# Fitting a minibinder to a Bacteroidales flavoprotein

The target is a flavoprotein from Bacteroidales, possibly a single domain of the full protein.

Target sequence: MDGEHKQSNGLYDRLSRYDADEGVVIAYGSMYGNTEQMAEAIAAELSAQGIKNIVMHNVSKSHPSYIIADIFRYKGLIIGSPTYSNQIYPEIESLLSKILVRELKGRYLGYFGSFTWAGAAVKRLAEFAEKSKFELVGDPVEMKQAMTELNYVQSENLARAMSDRLKKDR

Starting binder, 77 residues: MARRTFTIVIDSSADSVSIYVYLDGKRVFTKSIERANNVPVTFDVDVSDDDNELEIRFAERDGRHINGTETIRIPLN

The predicted pose of the binder on its target:
Amino acid sequence: MDGEHKQSNGLYDRLSRYDADEGVVIAYGSMYGNTEQMAEAIAAELSAQGIKNIVMHNVSKSHPSYIIADIFRYKGLIIGSPTYSNQIYPEIESLLSKILVRELKGRYLGYFGSFTWAGAAVKRLAEFAEKSKFELVGDPVEMKQAMTELNYVQSENLARAMSDRLKKDR
Amino acid sequence: MARRTFTIVIDSSADSVSIYVYLDGKRVFTKSIERANNVPVTFDVDVSDDDNELEIRFAERDGRHINGTETIRIPLN
């Protein structure tokens, strides 16, 4: 299997015409592991549903250019963020702006977030969803502090909704 | 209702393995293990007479990629 960037010239040209591959990018911010745990649960369910191309990006560990490249390559995008100082995680905010500037089209969007007192992350992601004009799949998942059993069920439902939508294009 | 103990051994070349255990579709245990080389995982499940099946799902991850999932189903009696 070639590396993700070895095919960049032909792949970027195809993706700029909105002919993206079946797959899902899960881009998430995580401070204490809770949003990563949800991202992992989503990814596991996508895989169980038969989605083969599932790429996870911790936004604090991946360079933004690699995240954007994968977002251009794959049809599905799931974005997750904790609430940090009563706002969305800064690296997620930066990513949202980079996506909007490029006017990317033809993507399926899901999102999730966490909070302690106010759901600032999910609120901001909802605003992004509206501005992006991406097709929203499933119900957004909102977690208070840590994963509960309900949150695992919600994560699996979000993954199944994304999988179902991708499969309609087959 | 009886408490039953299950042990599985995880041996995977992946960077990590996430384990999800379901009792008749309801998640009862989860754990992630980095670089599992013959790692025993033990968990207890409270099983009632109405419970029929334990499902154990394994998801392997290499860095940013999920390599796949496998599922074991264990009938309960």
């Amino acid at each position: 299997m070639d590396g993700e960037h070895k095919q960049s010239n032909g792949l970027y040209d195809r993706l700029s015409r909105y002919d993206a591959d079946e797959g899902v990018v899960i881009a998430y911010g995580s401070m204490y592991g809770n949003t990563e745990q949800m991202a992992e649960a989503i990814a596991a369910e996508l895989s169980a549903q038969g989605i083969k191309n599932i790429v996870m990006h911790n936004v604090s560990k991946s360079h933004p250019s690699y995240i954007i490249a994968d977002i251009f390559r794959y049809k599905g995008l799931i974005i997750g963020s904790p609430t940090y100082s009563n706002q969305i995680y800064p690296e997620i905010e930066s990513l949202l702006s980079k996506i909007l500037v490029r006017e990317l089209k033809g993507r399926y969007l899901g999102y999730f977030g966490s909070f302690t007192w106010a759901g600032a992350a999910v609120k901001r992601l909802a605003e992004f969803a509206e501005k992006s004009k991406f097709e929203l799949v499933g119900d957004p998942v909102e977690m208070k502090q840590a994963m509960t059993e309900l949150n695992y069920v919600q994560s699996e439902n979000l993954a199944r909704a994304m999988s179902d939508r991708l499969k309609k294009d087959r | 209702m009886a408490r039953r103990t299950f042990t599985i051994v995880i041996d995977s070349s992946a960077d990590s393995v996430s384990i999800y255990v379901y009792l008749d579709g309801k998640r009862v245990f989860t754990k992630s293990i980095e670089r599992a080389n013959n790692v025993p995982v033990t968990f207890d499940v409270d099983v009632s007479d109405d419970d029929n099946e334990l499902e154990i799902r394994f998801a392997e991850r290499d860095g940013r990629h999920i390599n796949g999932t496998e599922t074991i189903r264990i009938p309960l009696n």

The target's site centres on a helix carrying E36, E40, A41, A43, A44, E45, S47 and A48. On one side lie strand residues Y28 and I54 to H57; on the other, helical residues E149, Y152 and E156. The binder meets this surface mainly with its β-strands.

All structures and outcomes here are a model's predictions, plausible but untested. Each variant is compared with the parent, the best design so far. Swaps always refer to binder residues.

## 1. T69L

Binder T69, on strand 6, rests against target S47 and forms a backbone hydrogen bond with it. With leucine here, the modelled interface deteriorates, and the starting design remains the parent. The model cannot place this variant reliably, so there are no contacts to explain the loss.

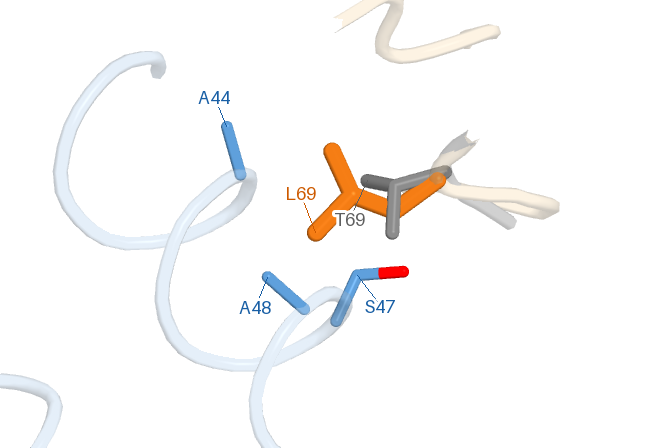
T69L overlaid on the parent's pose near target A44, S47 and A48, with the old side chain gray, the new one orange and target residues blue. Only one of the repeated predictions is pictured each time, with dashes for its possible hydrogen bonds; only those that persist from model to model count as bonds in the text.

## 2. S16K

S16, on the binder's strand 2, has no lasting contact with the target. The predicted effect of lysine is positive, and this variant becomes the parent. K16 lies against target E40 and forms a salt bridge with it. Its length and positive charge probably let it use an acidic patch beyond serine's reach.

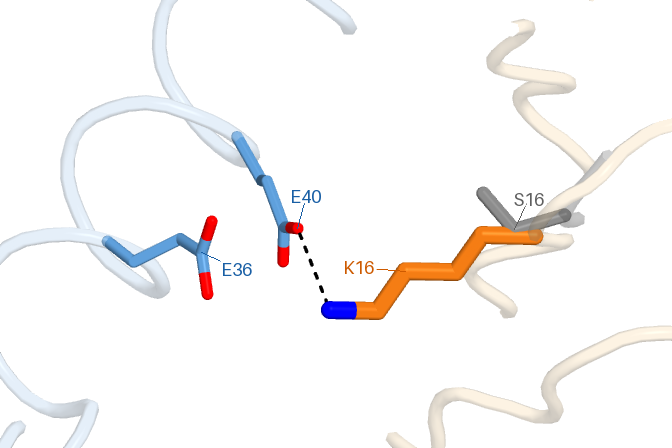
S16K beside target E36 and E40.

## 3. K26R

Binder K26, on strand 3, only grazes target E149. Arginine leaves the score essentially level, so the parent stands. R26 finds no steady partner, suggesting that trading one positive side chain for another matters little at this fringe.

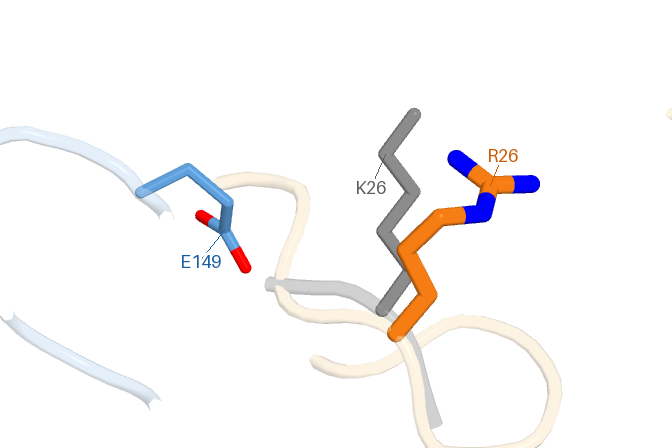
K26R near target E149.

## 4. S18I

S18, on the binder's strand 2, just brushes target E40. With isoleucine, the modelled interface improves, and the swap is carried forward. I18 packs against E40. Glutamate has a hydrocarbon stem beneath its charged tip, which a nonpolar side chain can plausibly cover better than serine does.

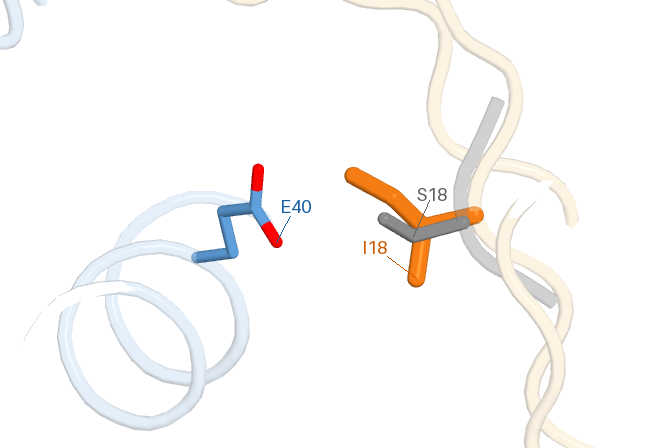
S18I next to target E40.

## 5. Y22N and R64Y

Binder Y22, on strand 2, touches and hydrogen-bonds to target E156. Loop residue R64 leans on target M56 and H57 and makes a backbone-to-backbone hydrogen bond with M56. Swapping both leaves predicted affinity about the same, and neither swap is kept.

N22 loses hold of E156, while Y64 retains the backbone bond and the H57 contact. Binder R27 shifts its salt bridge from target E149 to E156, and binder Y20 and K26 gain contact with target Y152 and E149, respectively. This rearrangement may offset the losses.

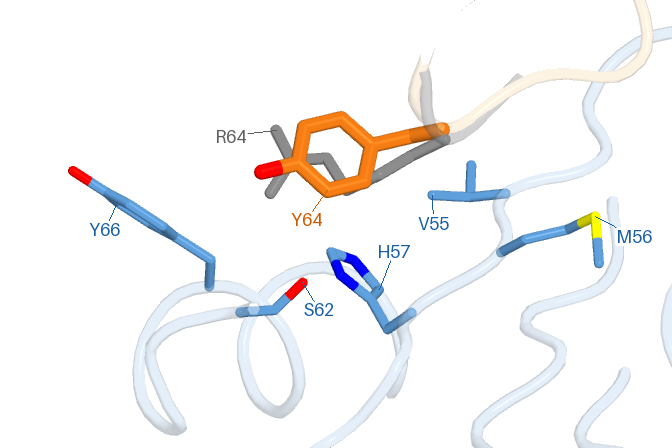
R64Y among target V55, M56, H57, S62 and Y66.

## 6. Y20I and R27E

Binder Y20, on strand 2, covers target A41 and A44. R27, on strand 3, lies against target E149 and Y152, pairing its charge with E149. The double variant is far inferior by the score and is discarded.

No dependable pose emerges. Glutamate could be repelled by the target's nearby acids, and isoleucine could leave the alanines poorly covered, but the two effects cannot be separated.

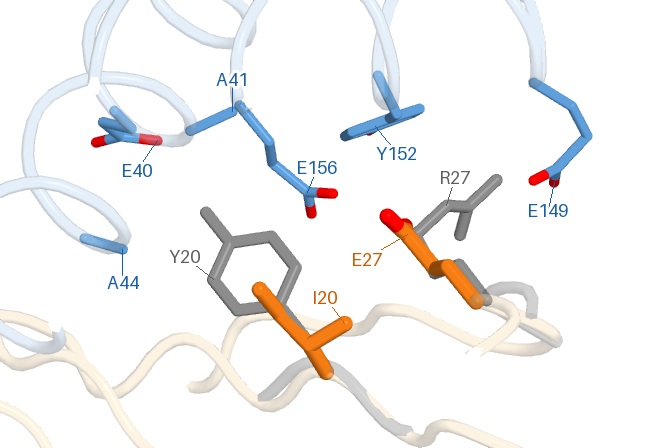
Y20I and R27E overlaid on the parent's pose, with target E40, A41, A44, E149, Y152 and E156.

## 7. A59L

A59, on the binder's strand 5, touches target A44. Predicted affinity is higher with leucine, giving a new parent. L59 spreads across target E40, A43 and A44, and binder I66 gains packing and a backbone hydrogen bond with target I54. The target's small alanines probably leave space that leucine fills more completely.

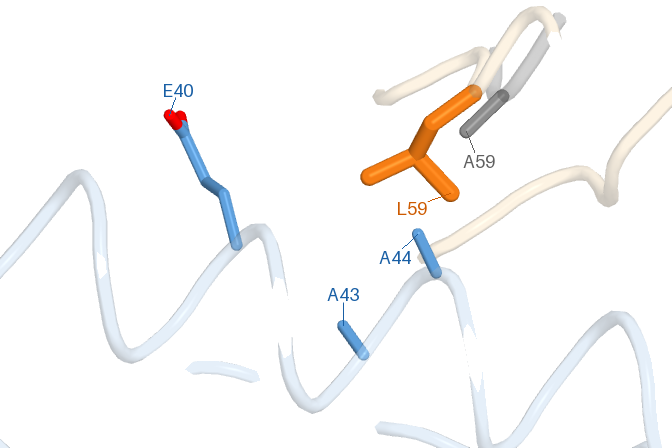
A59L facing target E40, A43 and A44.

## 8. I18L

Binder I18 sits against target E40. Changing it to its isomer leucine has a negative predicted effect, so isoleucine stays. L18 still touches E40, but binder T69 loses a contact with target A44. Shape may matter here, and isoleucine's β-branching suits a strand, though the contacts alone do not settle the cause.

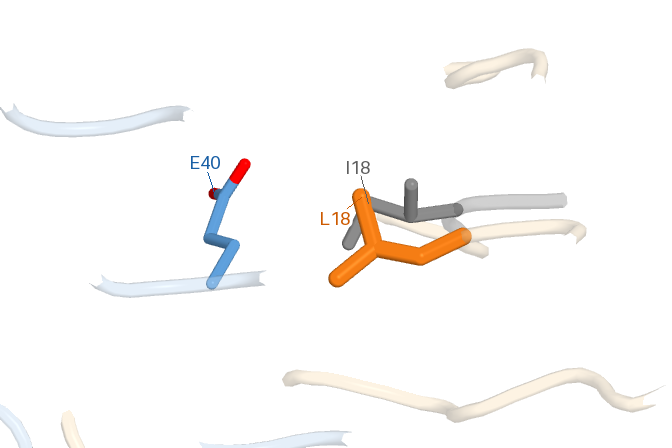
I18L next to target E40.

## 9. L59R

Binder L59 covers target E40, A43 and A44. When arginine replaces it, the modelled interface deteriorates sharply, and leucine is retained. R59 touches only A44. Binder I66 also loses its hold on target I54, and binder T69 leaves target A44. Despite the nearby acids, a long, charged side chain seems to fit this largely nonpolar spot badly, disturbing its neighbours.

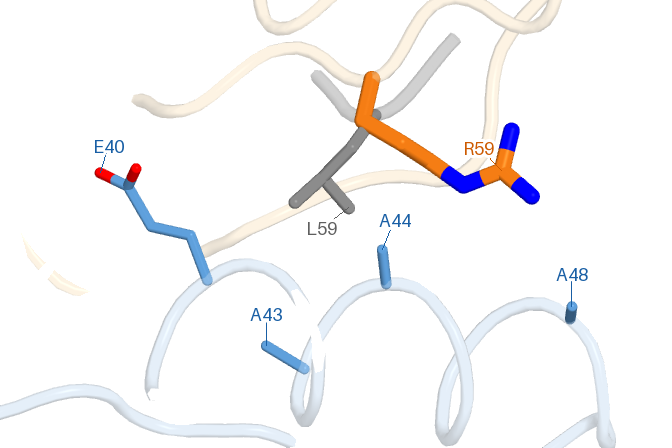
L59R with target E40, A43, A44 and A48.

## 10. V9T and T69L

Binder V9, on strand 1, makes no steady target contact. T69 now touches target A44 and S47, with its backbone hydrogen bond to S47. The pair of swaps is superior by the score, and both pass into the parent.

T9 also stays clear of the target, while L69 packs on target S47 and A48 without the hydrogen bond. T69L alone was unfavorable in the starting design, so its effect may depend on V9T or on the swaps accepted since. Neither member of the pair can be credited separately.

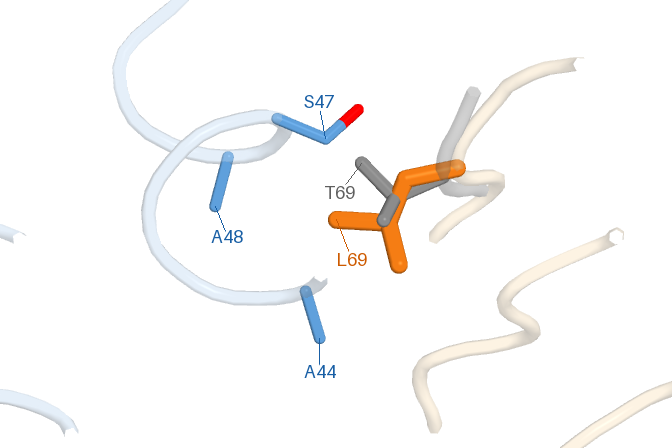
T69L beside target A44, S47 and A48.

## 11. K26R

In the current parent, binder K26 has no stable target partner. The predicted effect of arginine is again negligible, and lysine stays. R26 makes no lasting contact either, consistent with a position that contributes little.

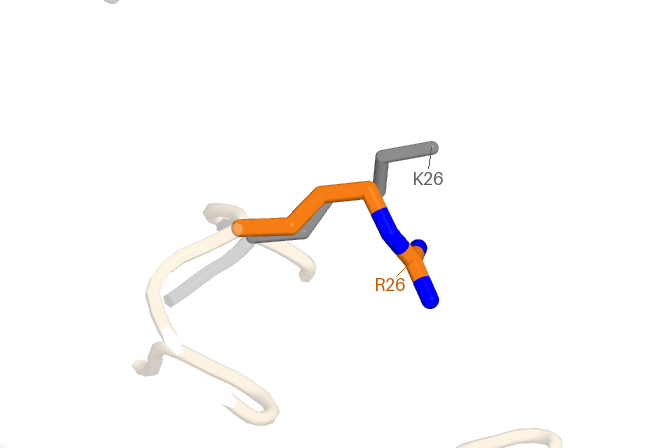
K26R, with no target residue close enough to draw.

## 12. Y20H

Binder Y20 packs on target A41 and A44 and now also hydrogen-bonds to the backbone of target E40. Predicted affinity is much lower with histidine, so the parent is unchanged. H20 keeps only the A41 contact, although binder L59 picks up target A43. The smaller ring probably cannot both cover the alanines and reach the backbone as tyrosine does.

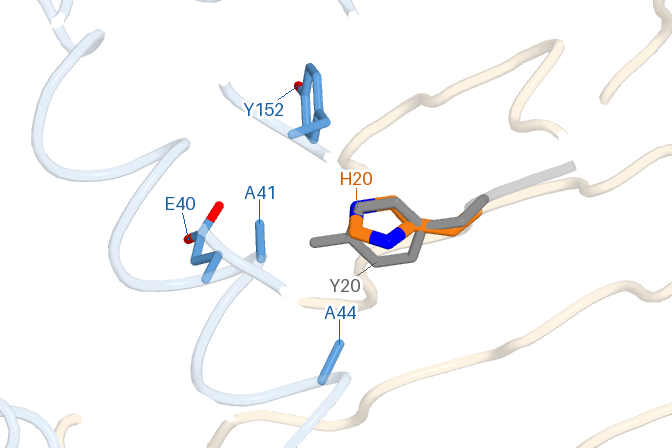
Y20H with target E40, A41, A44 and Y152.

## 13. Y20M and R64F

Binder Y20 bonds to the target's E40 backbone and covers A41 and A44, while binder R64 holds target M56 and H57. Together these swaps have a strongly negative predicted effect and are dropped.

M20 touches target E40 and A44 but lacks the hydrogen bond. F64 keeps the backbone bond to M56 and packs on H57. Binder R61 gains a bond to the target's M56 backbone but loses its links to Y28 and E36, and binder R27 loses its salt bridge with target E149. Given the Y20H result, losing tyrosine is a likely contributor, though R64F may share responsibility.

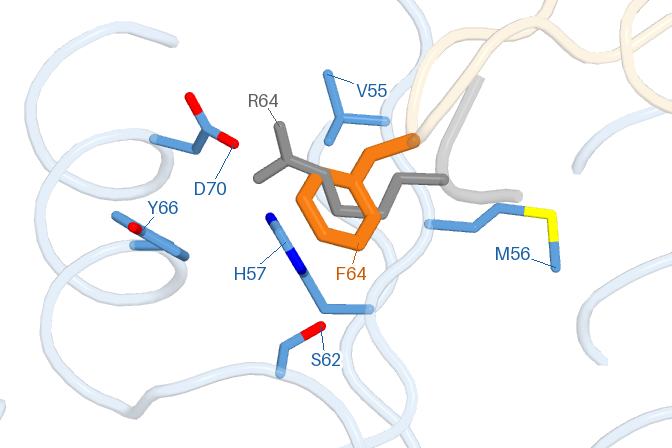
R64F among target V55, M56, H57, S62, Y66 and D70.

## 14. I33V and D62S

Neither binder I33, on strand 3, nor binder D62, on strand 5, consistently touches the target. The modelled interface is about as good after both swaps, and the parent is kept. The new residues make no steady contacts either, which probably explains the indifference.

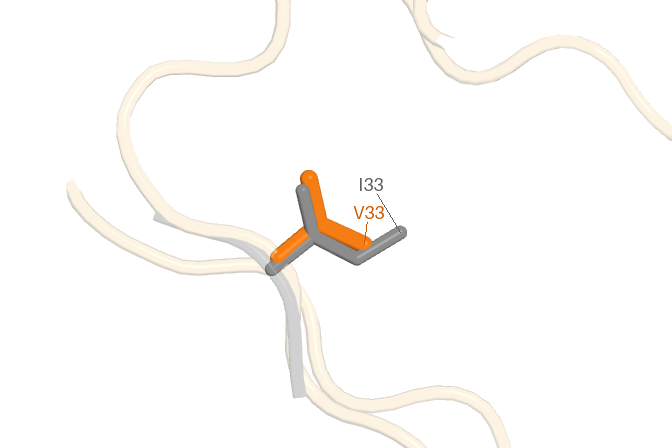
I33V, with no target residue within drawing range.

## 15. L59M

In this parent, binder L59 packs on target A44. Methionine scores about equally, so leucine remains. M59 reaches target E40, A43 and A44. Another medium-sized nonpolar side chain apparently serves as well, and touching more residues brings no predicted advantage.

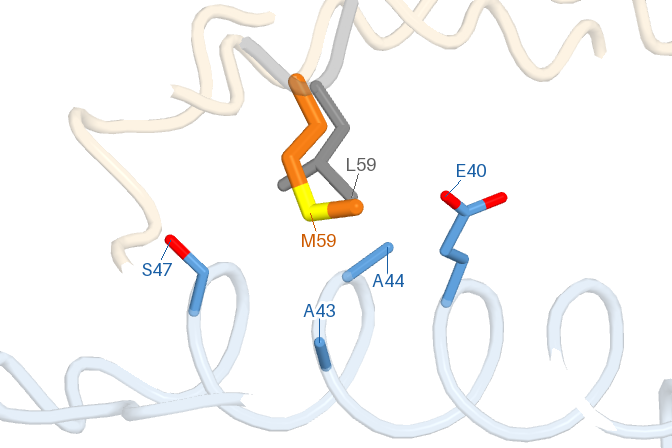
L59M facing target E40, A43, A44 and S47.

## 16. L59P

Binder L59 rests on target A44 from within strand 5. With proline, predicted affinity is far lower, and the swap is rejected. The model finds no convincing placement. Proline lacks a backbone amide hydrogen and restricts backbone angles, so it probably distorts the strand as well as removing leucine's packing.

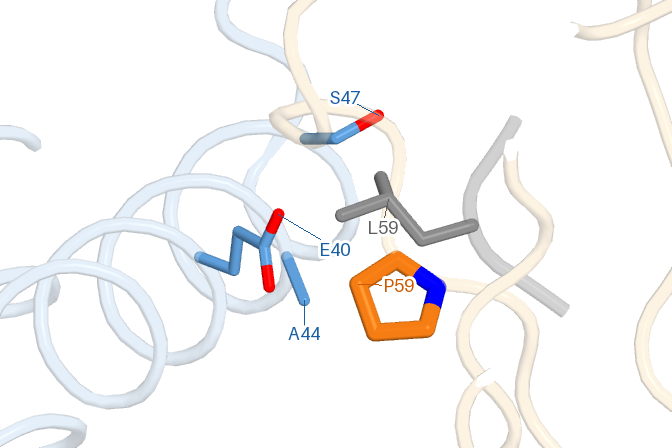
L59P overlaid on the parent's pose near target E40, A44 and S47.

## The final design

The best design is variant 10, carrying V9T, S16K, S18I, A59L and T69L. It is far superior to the start by the score, and its interface is confidently predicted.

Final sequence: MARRTFTITIDSSADKVIIYVYLDGKRVFTKSIERANNVPVTFDVDVSDDDNELEIRFLERDGRHINGLETIRIPLN

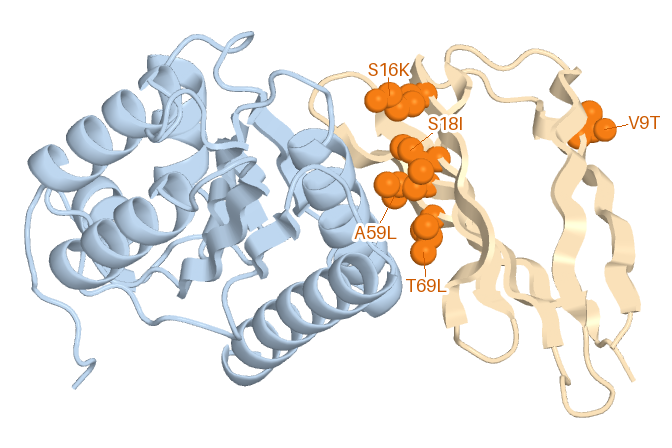
The final complex, with the target pale blue, the binder pale orange and side chains that differ from the start as orange spheres.

## What this target wants from a binder

The predictions favor close packing over the target's central helix. On the binder, that means tyrosine at 20 to cover the alanines and bond to the backbone, isoleucine at 18 against target E40, and leucine or methionine at 59 over target A44. Leucine at 69 has support only alongside the other accepted swaps.

Around this centre, the models place positive side chains against acids: binder K16 and R61 with target E36 and E40, binder R57 with target E45, and binder R27 with target E149. Of these, only K16 is tested alone. Binder R64 and I66 hold the target's strand around M56, and binder Y22 bonds to target E156.

The predictions argue against replacing binder Y20, putting arginine or proline at 59, or exchanging I18 for leucine. They also caution against an acid at 27, though it is tried only alongside another swap. The swaps tried at binder positions 26, 33 and 62 make little predicted difference.